Engineer: The target is a bacterial 8-oxo-dGTP diphosphatase.

Target sequence: MIMTTICYLQKDGKTLFMHRIKKKNDINEGKWIGVGGKFEPGEDPETCVTREVYEETGYVLDKLNFVGFVTFPGIVNGEDEGMFLFTSDCFHGSFKPSVDEGQLEWIPDEKIPQLNLWEGDRYFFDWFKQDRKVLACFTYENDQLVQKKIHFY

Starting minibinder: GSVVAFMRRMGLNRERLRELLEAAVESAESAAEDGRVSPGAAWVLRQLPPGADELSPEDRALFDRARRIIEAVRQ

A model of the two together, with the target as the first chain:
């Protein structure tokens, strides 16, 4: 299983997104996603997300809110992905975005429904509004969400 | 590892090193007010080499100060 993290940074009624526009053959091309990436060897989820946020944004995370864990069967060339989902509204540093993955943009929360998101990712913004933790499994076929399984704990 | 190797691994010049260290100190102090450990400051502390002999006296003083503060608030 490919292990990943994603974090939605939140401040002043806005959420930070990566607009995936800079890389050919990117399965996320044209999508808006959170900040994150794959584990490096020996990392736990908190170390991975903390490193990825610093590398992509320049922010040092003060606090993490663990939201849940999502699996995506077969999405990485037939291999499953497992993604640890976080938010944070407390961080320090100077915003210094990476240019390799796409363009980072602070999006007003009321405009999030208008973004080109993966259909499954729209559920995350409902989950952020409540305190239970989530285990989910989202199955995509041809970029369409064809099955979902969501459990709150 | 040396501080120069750390800066190269992290893609930092001296200005960016100062910014990172200051952000890590602020993060550690902010989290400590609530009795928490800052994930970001802890990650930075784990990356830092044990010493900074390659730096100018001014930059070395900043490095040593940041390490002491982050270590102190984690205890």
């Amino acid at each position: 299983m490919i292990m990943t993290t994603i974090c939605y940074l939140q401040k002043d009624g806005k959420t930070l997104f990566m607009h995936r526009i800079k890389k050919k053959n990117d399965i996320n091309e044209g999508k808006w996603i959170g900040v994150g990436g794959k584990f490096e060897p020996g990392e736990d989820p908190e170390t991975c997300v903390t490193r990825e946020v610093y590398e992509e944004t320049g922010y040092v995370l003060d606090k993490l809110n663990f939201v849940g864990f999502v699996t995506f069967p077969g999405i990485v060339n037939g291999e499953d992905e497992g993604m640890f989902l976080f938010t944070s509204d407390c961080f320090h540093g100077s915003f210094k975005p990476s240019v390799d993955e796409g363009q980072l943009e602070w999006i007003p929360d009321e405009k999030i429904p208008q973004l080109n998101l993966w259909e499954g990712d729209r559920y995350f913004f409902d989950w952020f509004k409540q305190d239970r933790k989530v285990l989910a499994c989202f199955t995509y076929e041809n970029d369409q969400l064809v099955q979902k399984k969501i459990h709150f704990y | 590892g040396s501080v120069v190797a750390f800066m190269r691994r992290m893609g930092l010049n001296r200005e960016r090193l100062r910014e990172l260290l200051e952000a890590a100190v602020e993060s550690a102090e902010s989290a400590a007010e609530d009795g928490r450990v800052s994930p970001g400051a802890a990650w930075v502390l784990r990356q830092l080499p044990p010493g900074a002999d390659e730096l100018s006296p001014e930059d070395r003083a900043l490095f040593d100060r940041a390490r002491r503060i982050i270590e102190a608030v984690r205890q």

Analyst: Every structure and binding outcome discussed here is a computational prediction, not a measurement.

Engineer: What happens with Leu12Met and Ala23Arg in the binder?

Analyst: Loop residue Leu12 grazes target Tyr54, while Ala23 in helix 2 rests against target Val60 and His92. Predicted binding is far weaker, and no reliable binding mode emerges. Arginine may be too large for alanine's space, though either mutation could be responsible.

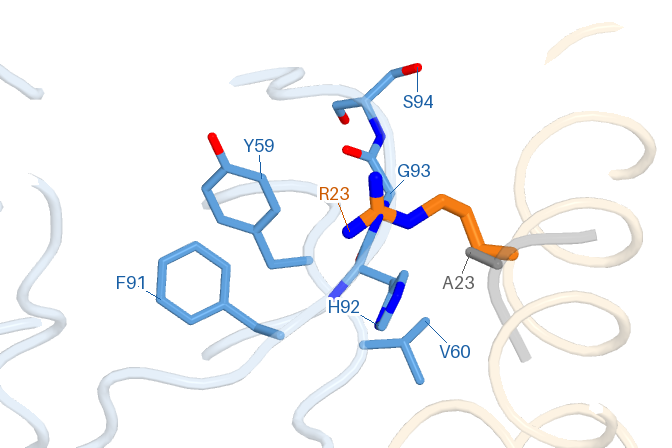
Ala23Arg is overlaid on the earlier pose near target Val60 and His92, with the old side chain gray, the new one orange and target residues blue. Throughout, dashed lines are the polar contacts of just the one model drawn; the text counts only contacts that most of the models share.

Engineer: And Ala23Glu together with Glu19Gln?

Analyst: Ala23 has those same neighbors, and Glu19, also in helix 2, brushes target Ser94 and Lys96. This mutant is far inferior by the score and cannot be placed with confidence. Both charges fare badly at position 23, which suggests trouble with size or with burying a charge.

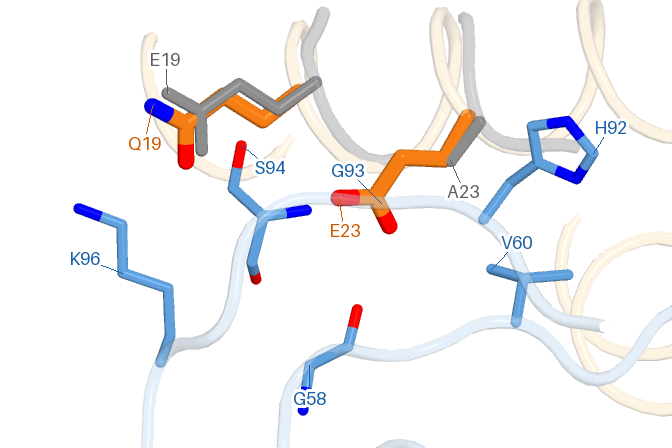
Ala23Glu and Glu19Gln are overlaid on the earlier pose beside target Val60, His92, Ser94 and Lys96.

Engineer: What about Ala24Pro and Glu26Phe?

Analyst: In helix 2, Ala24 lightly touches target Val60, and Glu26 leans on target His92. The pair is computed to be highly unfavorable, leaving the pose uncertain. Proline lacks the backbone hydrogen that a helix uses for bonding, so it probably distorts this one.

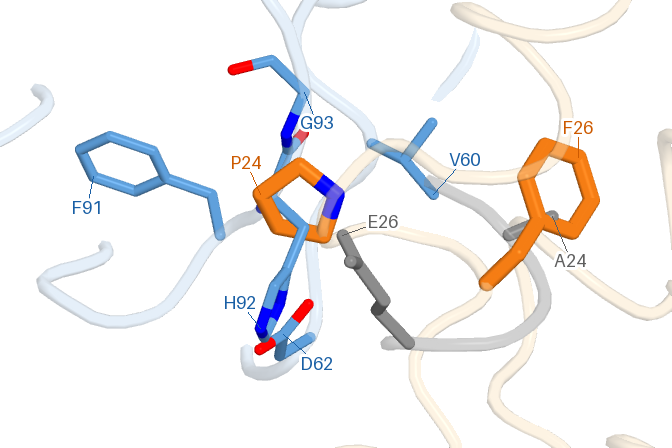
Ala24Pro and Glu26Phe are laid onto the earlier pose near target Val60 and His92.

Engineer: How do Arg16Lys and Ser27Gln fare?

Analyst: Both are in helix 2. Arg16 lies against target Lys96, a like charge, and Ser27 hydrogen-bonds to target Asp62. The mutations are predicted to diminish binding sharply, with no dependable complex. Lysine keeps the charge, so I suspect glutamine, which may overshoot serine's short hydrogen bond.

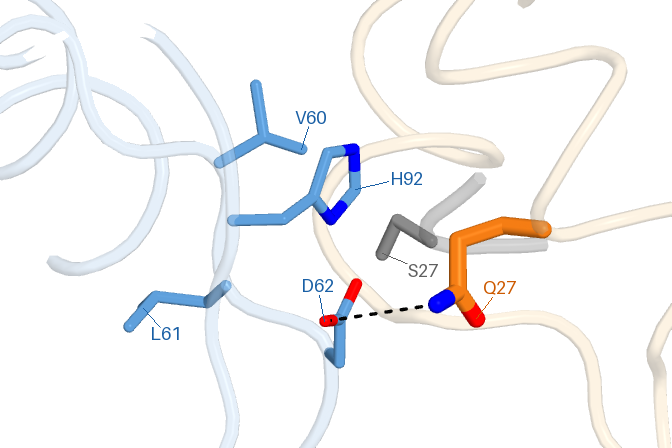
Ser27Gln appears with target Val60, Leu61, Asp62 and His92.

Engineer: What do Asp34Glu and Arg36Glu do?

Analyst: Asp34 in helix 2 has no lasting target contact. Arg36, in the following loop, hydrogen-bonds to the backbone of target Asp62 and lies against target Lys63. Predicted binding is stronger, and this mutant becomes the current lead, carrying both mutations forward. Neither glutamate touches the target steadily, so contacts don't explain the gain. Reversing a positive charge near Lys63 may help.

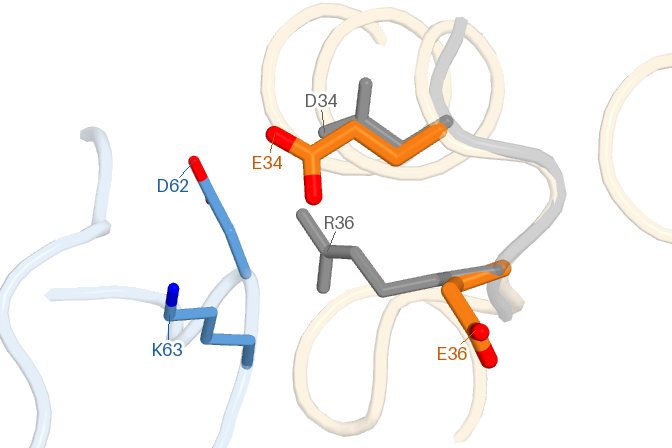
Arg36Glu and Asp34Glu are shown with target Asp62 and Lys63.

Engineer: Suppose we add Met10Leu and Asn13Ser?

Analyst: In the current lead, Met10 in helix 1 contacts target Tyr54 and Glu55, while loop residue Asn13 has no regular partner on the target. The result is far inferior by the score, with no trustworthy pose. Branched leucine may fit poorly where flexible methionine adapts, or the loop may suffer.

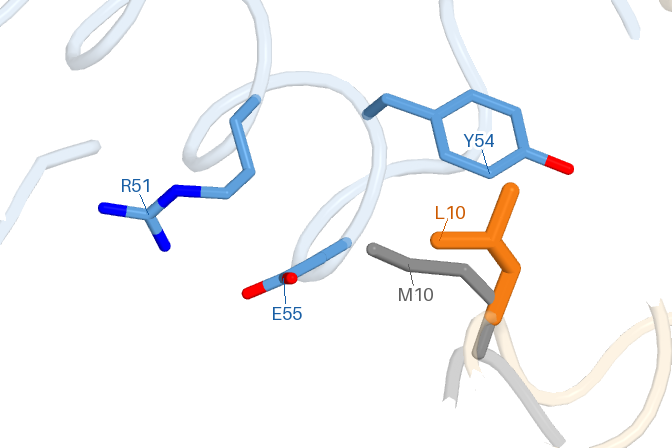
Met10Leu is drawn beside target Arg51, Tyr54 and Glu55.

Engineer: What about Pro39Gln and Gly40Ala, at the start of helix 3?

Analyst: Pro39 nestles among target Glu46, Leu61, Asp62, Lys63 and Leu64. Gly40 makes a backbone-to-backbone hydrogen bond with target Leu61. Predicted binding is much weaker, and the binder finds no convincing position. Even an added methyl at position 40 might hold the backbones apart, though its effect isn't isolated.

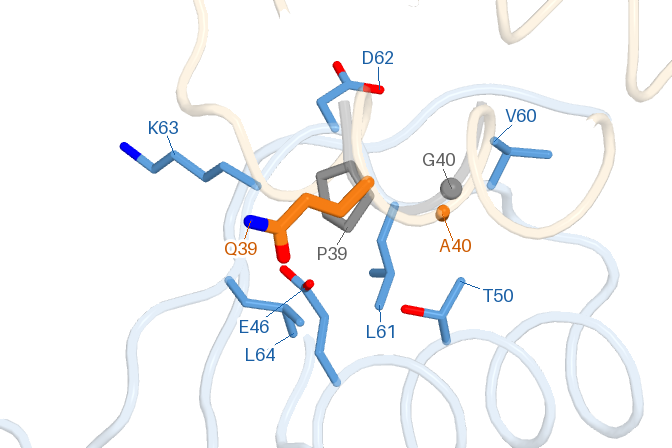
Pro39Gln and Gly40Ala are overlaid on the earlier pose with target Glu46 and Leu61 through Leu64.

Engineer: And Ala24Lys with Arg46Ala?

Analyst: Ala24 just reaches target Val60, and Arg46 in helix 3 hydrogen-bonds to target Thr47. This combination is computed to be strongly unfavorable, and its placement is unresolved. Lysine could crowd a tight spot, and losing the arginine's bond could add to the cost.

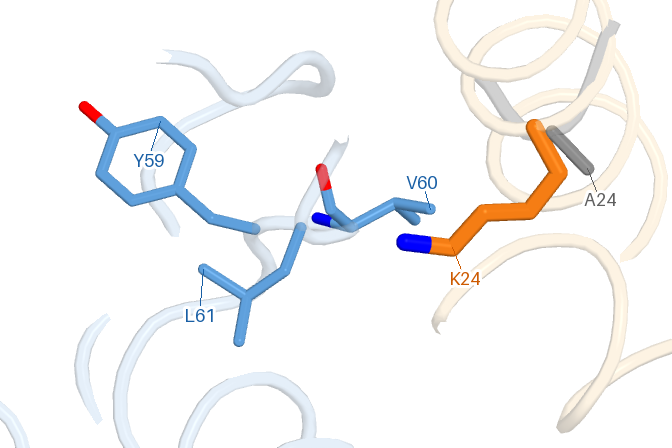
Ala24Lys is laid onto the earlier pose beside target Tyr59, Val60 and Leu61.

Engineer: How does Glu19Tyr with Pro39Val compare?

Analyst: In the current lead, Glu19 forms a salt bridge with target Lys96, and Pro39 sits against target Glu46 and Leu61 through Leu64. Predicted binding is essentially unchanged, so neither mutation is kept. Tyr19 makes no persistent contact, while Val39 retains most of proline's packing and adds a backbone hydrogen bond with target Asp62. A compact nonpolar substitute seems acceptable, and the salt bridge looks dispensable, unless the effects cancel.

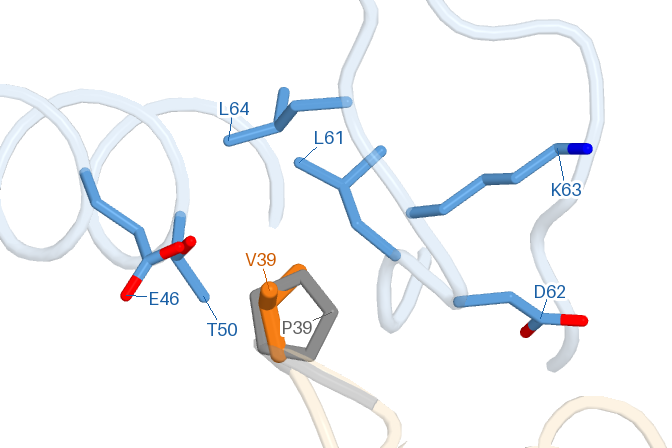
Pro39Val is shown among target Glu46, Thr50 and Leu61 through Leu64.

Engineer: What comes of pairing Ala24Leu with Gly40Ala?

Analyst: Ala24 skims target Val60, and Gly40 bonds to the backbone of target Leu61. The pair is predicted to diminish binding greatly. The binder adopts a different pose, with Leu24 grazing target Leu135, and Ala40 contacting target Thr71 and Leu135 and making a backbone hydrogen bond to Thr71. The original site apparently cannot accommodate the extra bulk at one or both positions.

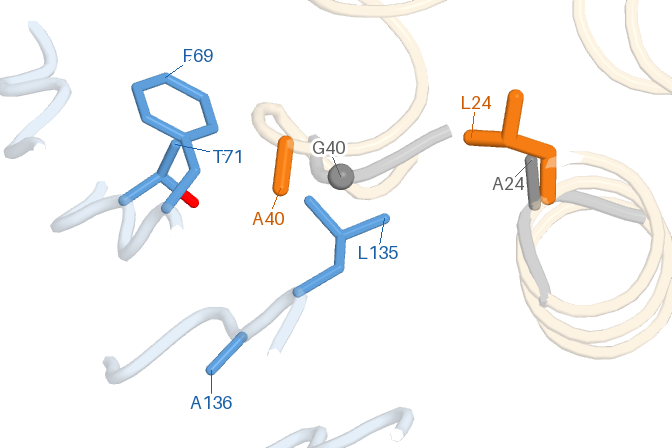
Gly40Ala and Ala24Leu appear near target Thr71 and Leu135, with the old binder laid onto the new pose.

Engineer: And Ala23Gly with Ala31Phe?

Analyst: Ala23 rests on target Val60, and Ala31, further along helix 2, has a glancing contact with target Asp62. The mutant is far inferior by the score, and its pose shifts. Gly23's backbone hydrogen-bonds to target His92, and Phe31 meets target Asp62, Lys63 and Cys90. Binder Ser27, Ser38 and Gly40 also gain contacts, but Glu19 loses its salt bridge, Glu26 leaves target His92, and Ser30 loses its bond to target Asp62. The new contacts seemingly cannot make up for the disturbed fit.

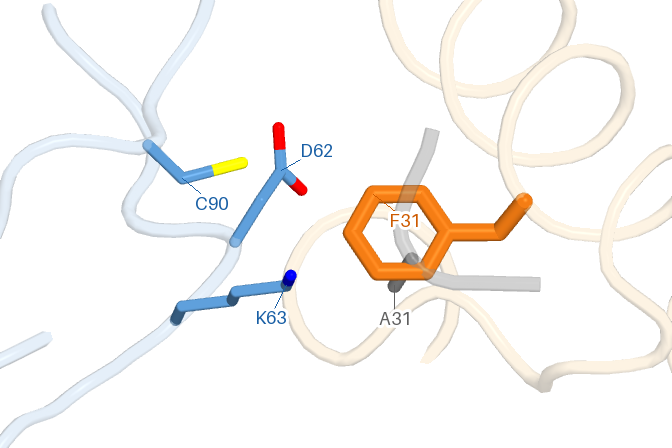
Ala31Phe is drawn with target Asp62, Lys63 and Cys90.

Engineer: What about Met10Phe and Leu20Thr?

Analyst: Met10 lies against target Tyr54 and Glu55, and Leu20 meets that same tyrosine from helix 2. These mutations are predicted to boost binding, and both join the current lead. Phe10 covers target Arg51, Tyr54 and Glu55, while Thr20 both touches Tyr54 and hydrogen-bonds to it. Binder Phe6 now reaches it too.

Aromatic neighbors and a polar partner suit tyrosine's ring and hydroxyl, though neither mutation can take sole credit. That fit plausibly outweighs the contacts lost between binder Glu19, Pro39 and Arg46 and target Lys96, Leu61 and Thr47, respectively.

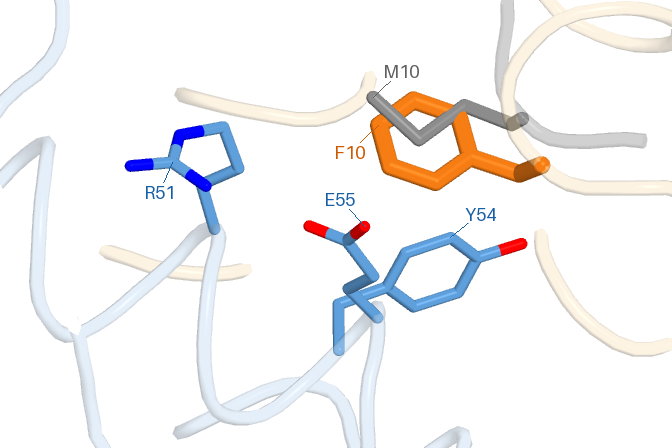
Met10Phe is shown beside target Arg51, Tyr54 and Glu55.

Engineer: From there, how do Ala24Gln and Pro39Leu fare?

Analyst: Ala24 still brushes target Val60, and Pro39 contacts target Glu46, Asp62, Lys63 and Leu64. Predicted binding is far weaker, without a credible pose. Leucine may exceed the room that valine fits into. However, every mutant replacing Ala24 does badly, so that position may need to stay small despite its slight contact.

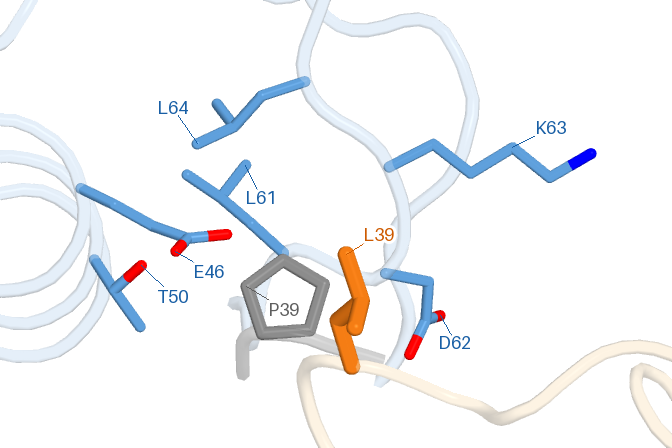
Pro39Leu appears among target Glu46, Thr50 and Leu61 through Leu64.

Engineer: What happens with Ser38Ile and Gly40Asn?

Analyst: Loop residue Ser38 touches target Asp62, and both it and Gly40 hydrogen-bond to the backbone of target Leu61. The change is computed to be very unfavorable, and no clear arrangement emerges. Isoleucine removes serine's hydroxyl and asparagine adds bulk where the backbones meet, so either could disrupt this bonding.

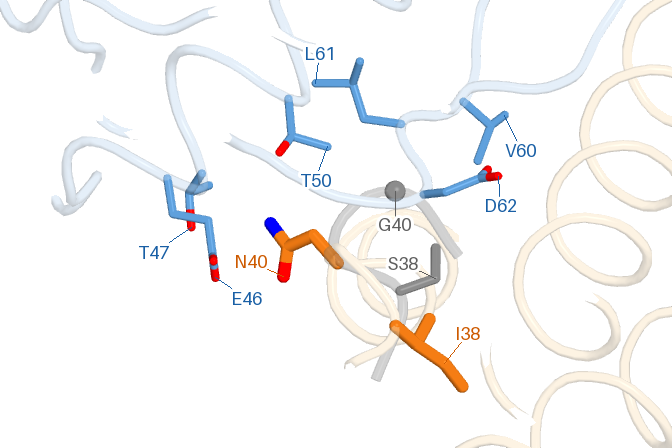
Gly40Asn and Ser38Ile are overlaid on the earlier pose near target Val60, Leu61 and Asp62.

Engineer: And Trp43Val with Val44Ile?

Analyst: In helix 3, Trp43 spans target Thr50, Arg51 and Tyr54, while Val44 only grazes target Val60. This mutant is greatly inferior by the score and has no reliable placement. The likelier cause is that valine cannot cover the stretch of target helix that tryptophan's broad ring does.

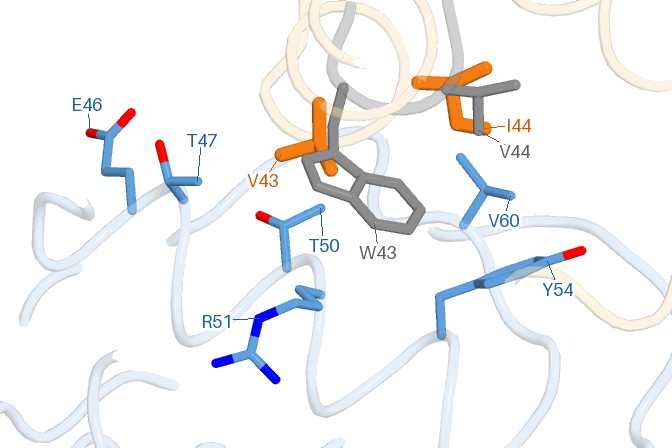
Trp43Val and Val44Ile are drawn with target Thr50, Arg51, Tyr54 and Val60.

Engineer: What do Arg16Tyr and Ser27Thr do?

Analyst: Arg16 has no stable target contact in the current lead. Ser27 hydrogen-bonds to target Asp62 and the backbone of target Leu61. The pair is predicted to diminish binding severely, leaving the complex ill-defined. Threonine keeps the hydroxyl, but its methyl may crowd the site. Both mutants at position 27 also change Arg16, so the cause remains uncertain.

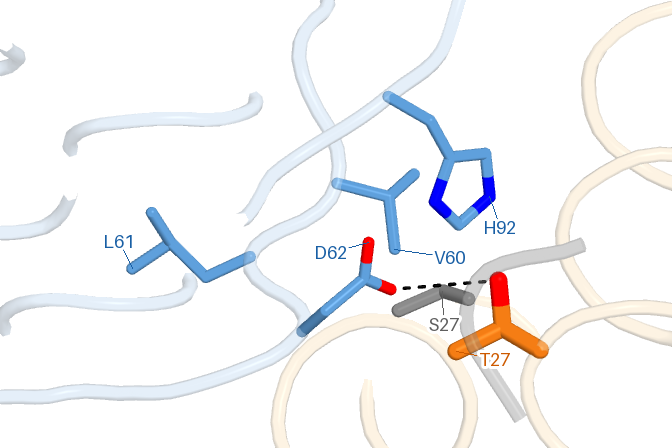
Ser27Thr is shown with target Val60, Leu61, Asp62 and His92.

Engineer: Which design comes out best overall?

Analyst: The one carrying Met10Phe, Leu20Thr, Asp34Glu and Arg36Glu. It is far superior to the starting design by the score, and its interface is predicted with confidence.

Its sequence is: GSVVAFMRRFGLNRERLRETLEAAVESAESAAEEGEVSPGAAWVLRQLPPGADELSPEDRALFDRARRIIEAVRQ

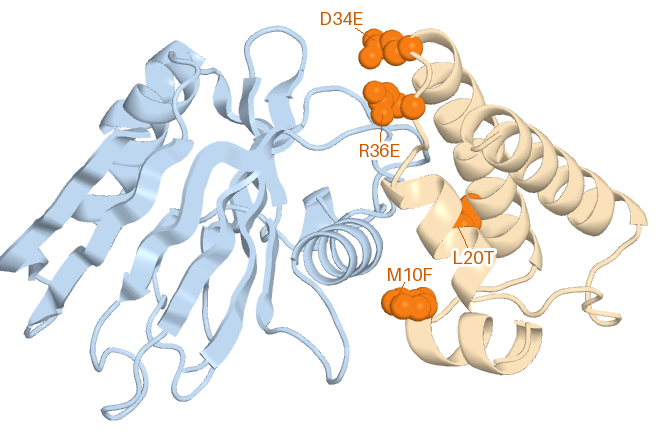
The whole final complex shows the target in pale blue and the binder in pale orange, with side chains that differ from the start as orange spheres.

Engineer: So what does this target want from a binder?

Analyst: The predictions favor covering two neighboring patches. On the target helix around Tyr54, they favor aromatic side chains at binder positions 6, 10 and 43, with a small hydrogen-bonding residue such as threonine at 20.

Along the target loop from Val60 to Leu64, they favor small residues that allow a close approach. On the binder, that means serines at 27, 30 and 38 to bond with target Leu61 or Asp62, glycine at 40 for the backbone bond, proline or perhaps valine at 39, and alanines at 23 and 24 beside target Val60. Binder Ala23 and Glu26 also cover target His92. Glutamates at 34 and 36 are favored as a pair, despite lacking steady contacts.

Because the mutations come in pairs, rules for single positions are inferences. Still, the predictions argue against bulk or charge at binder positions 23 and 24, proline within helix 2, any side chain at 40, larger replacements for Ser27 or Ser38, and shrinking Trp43.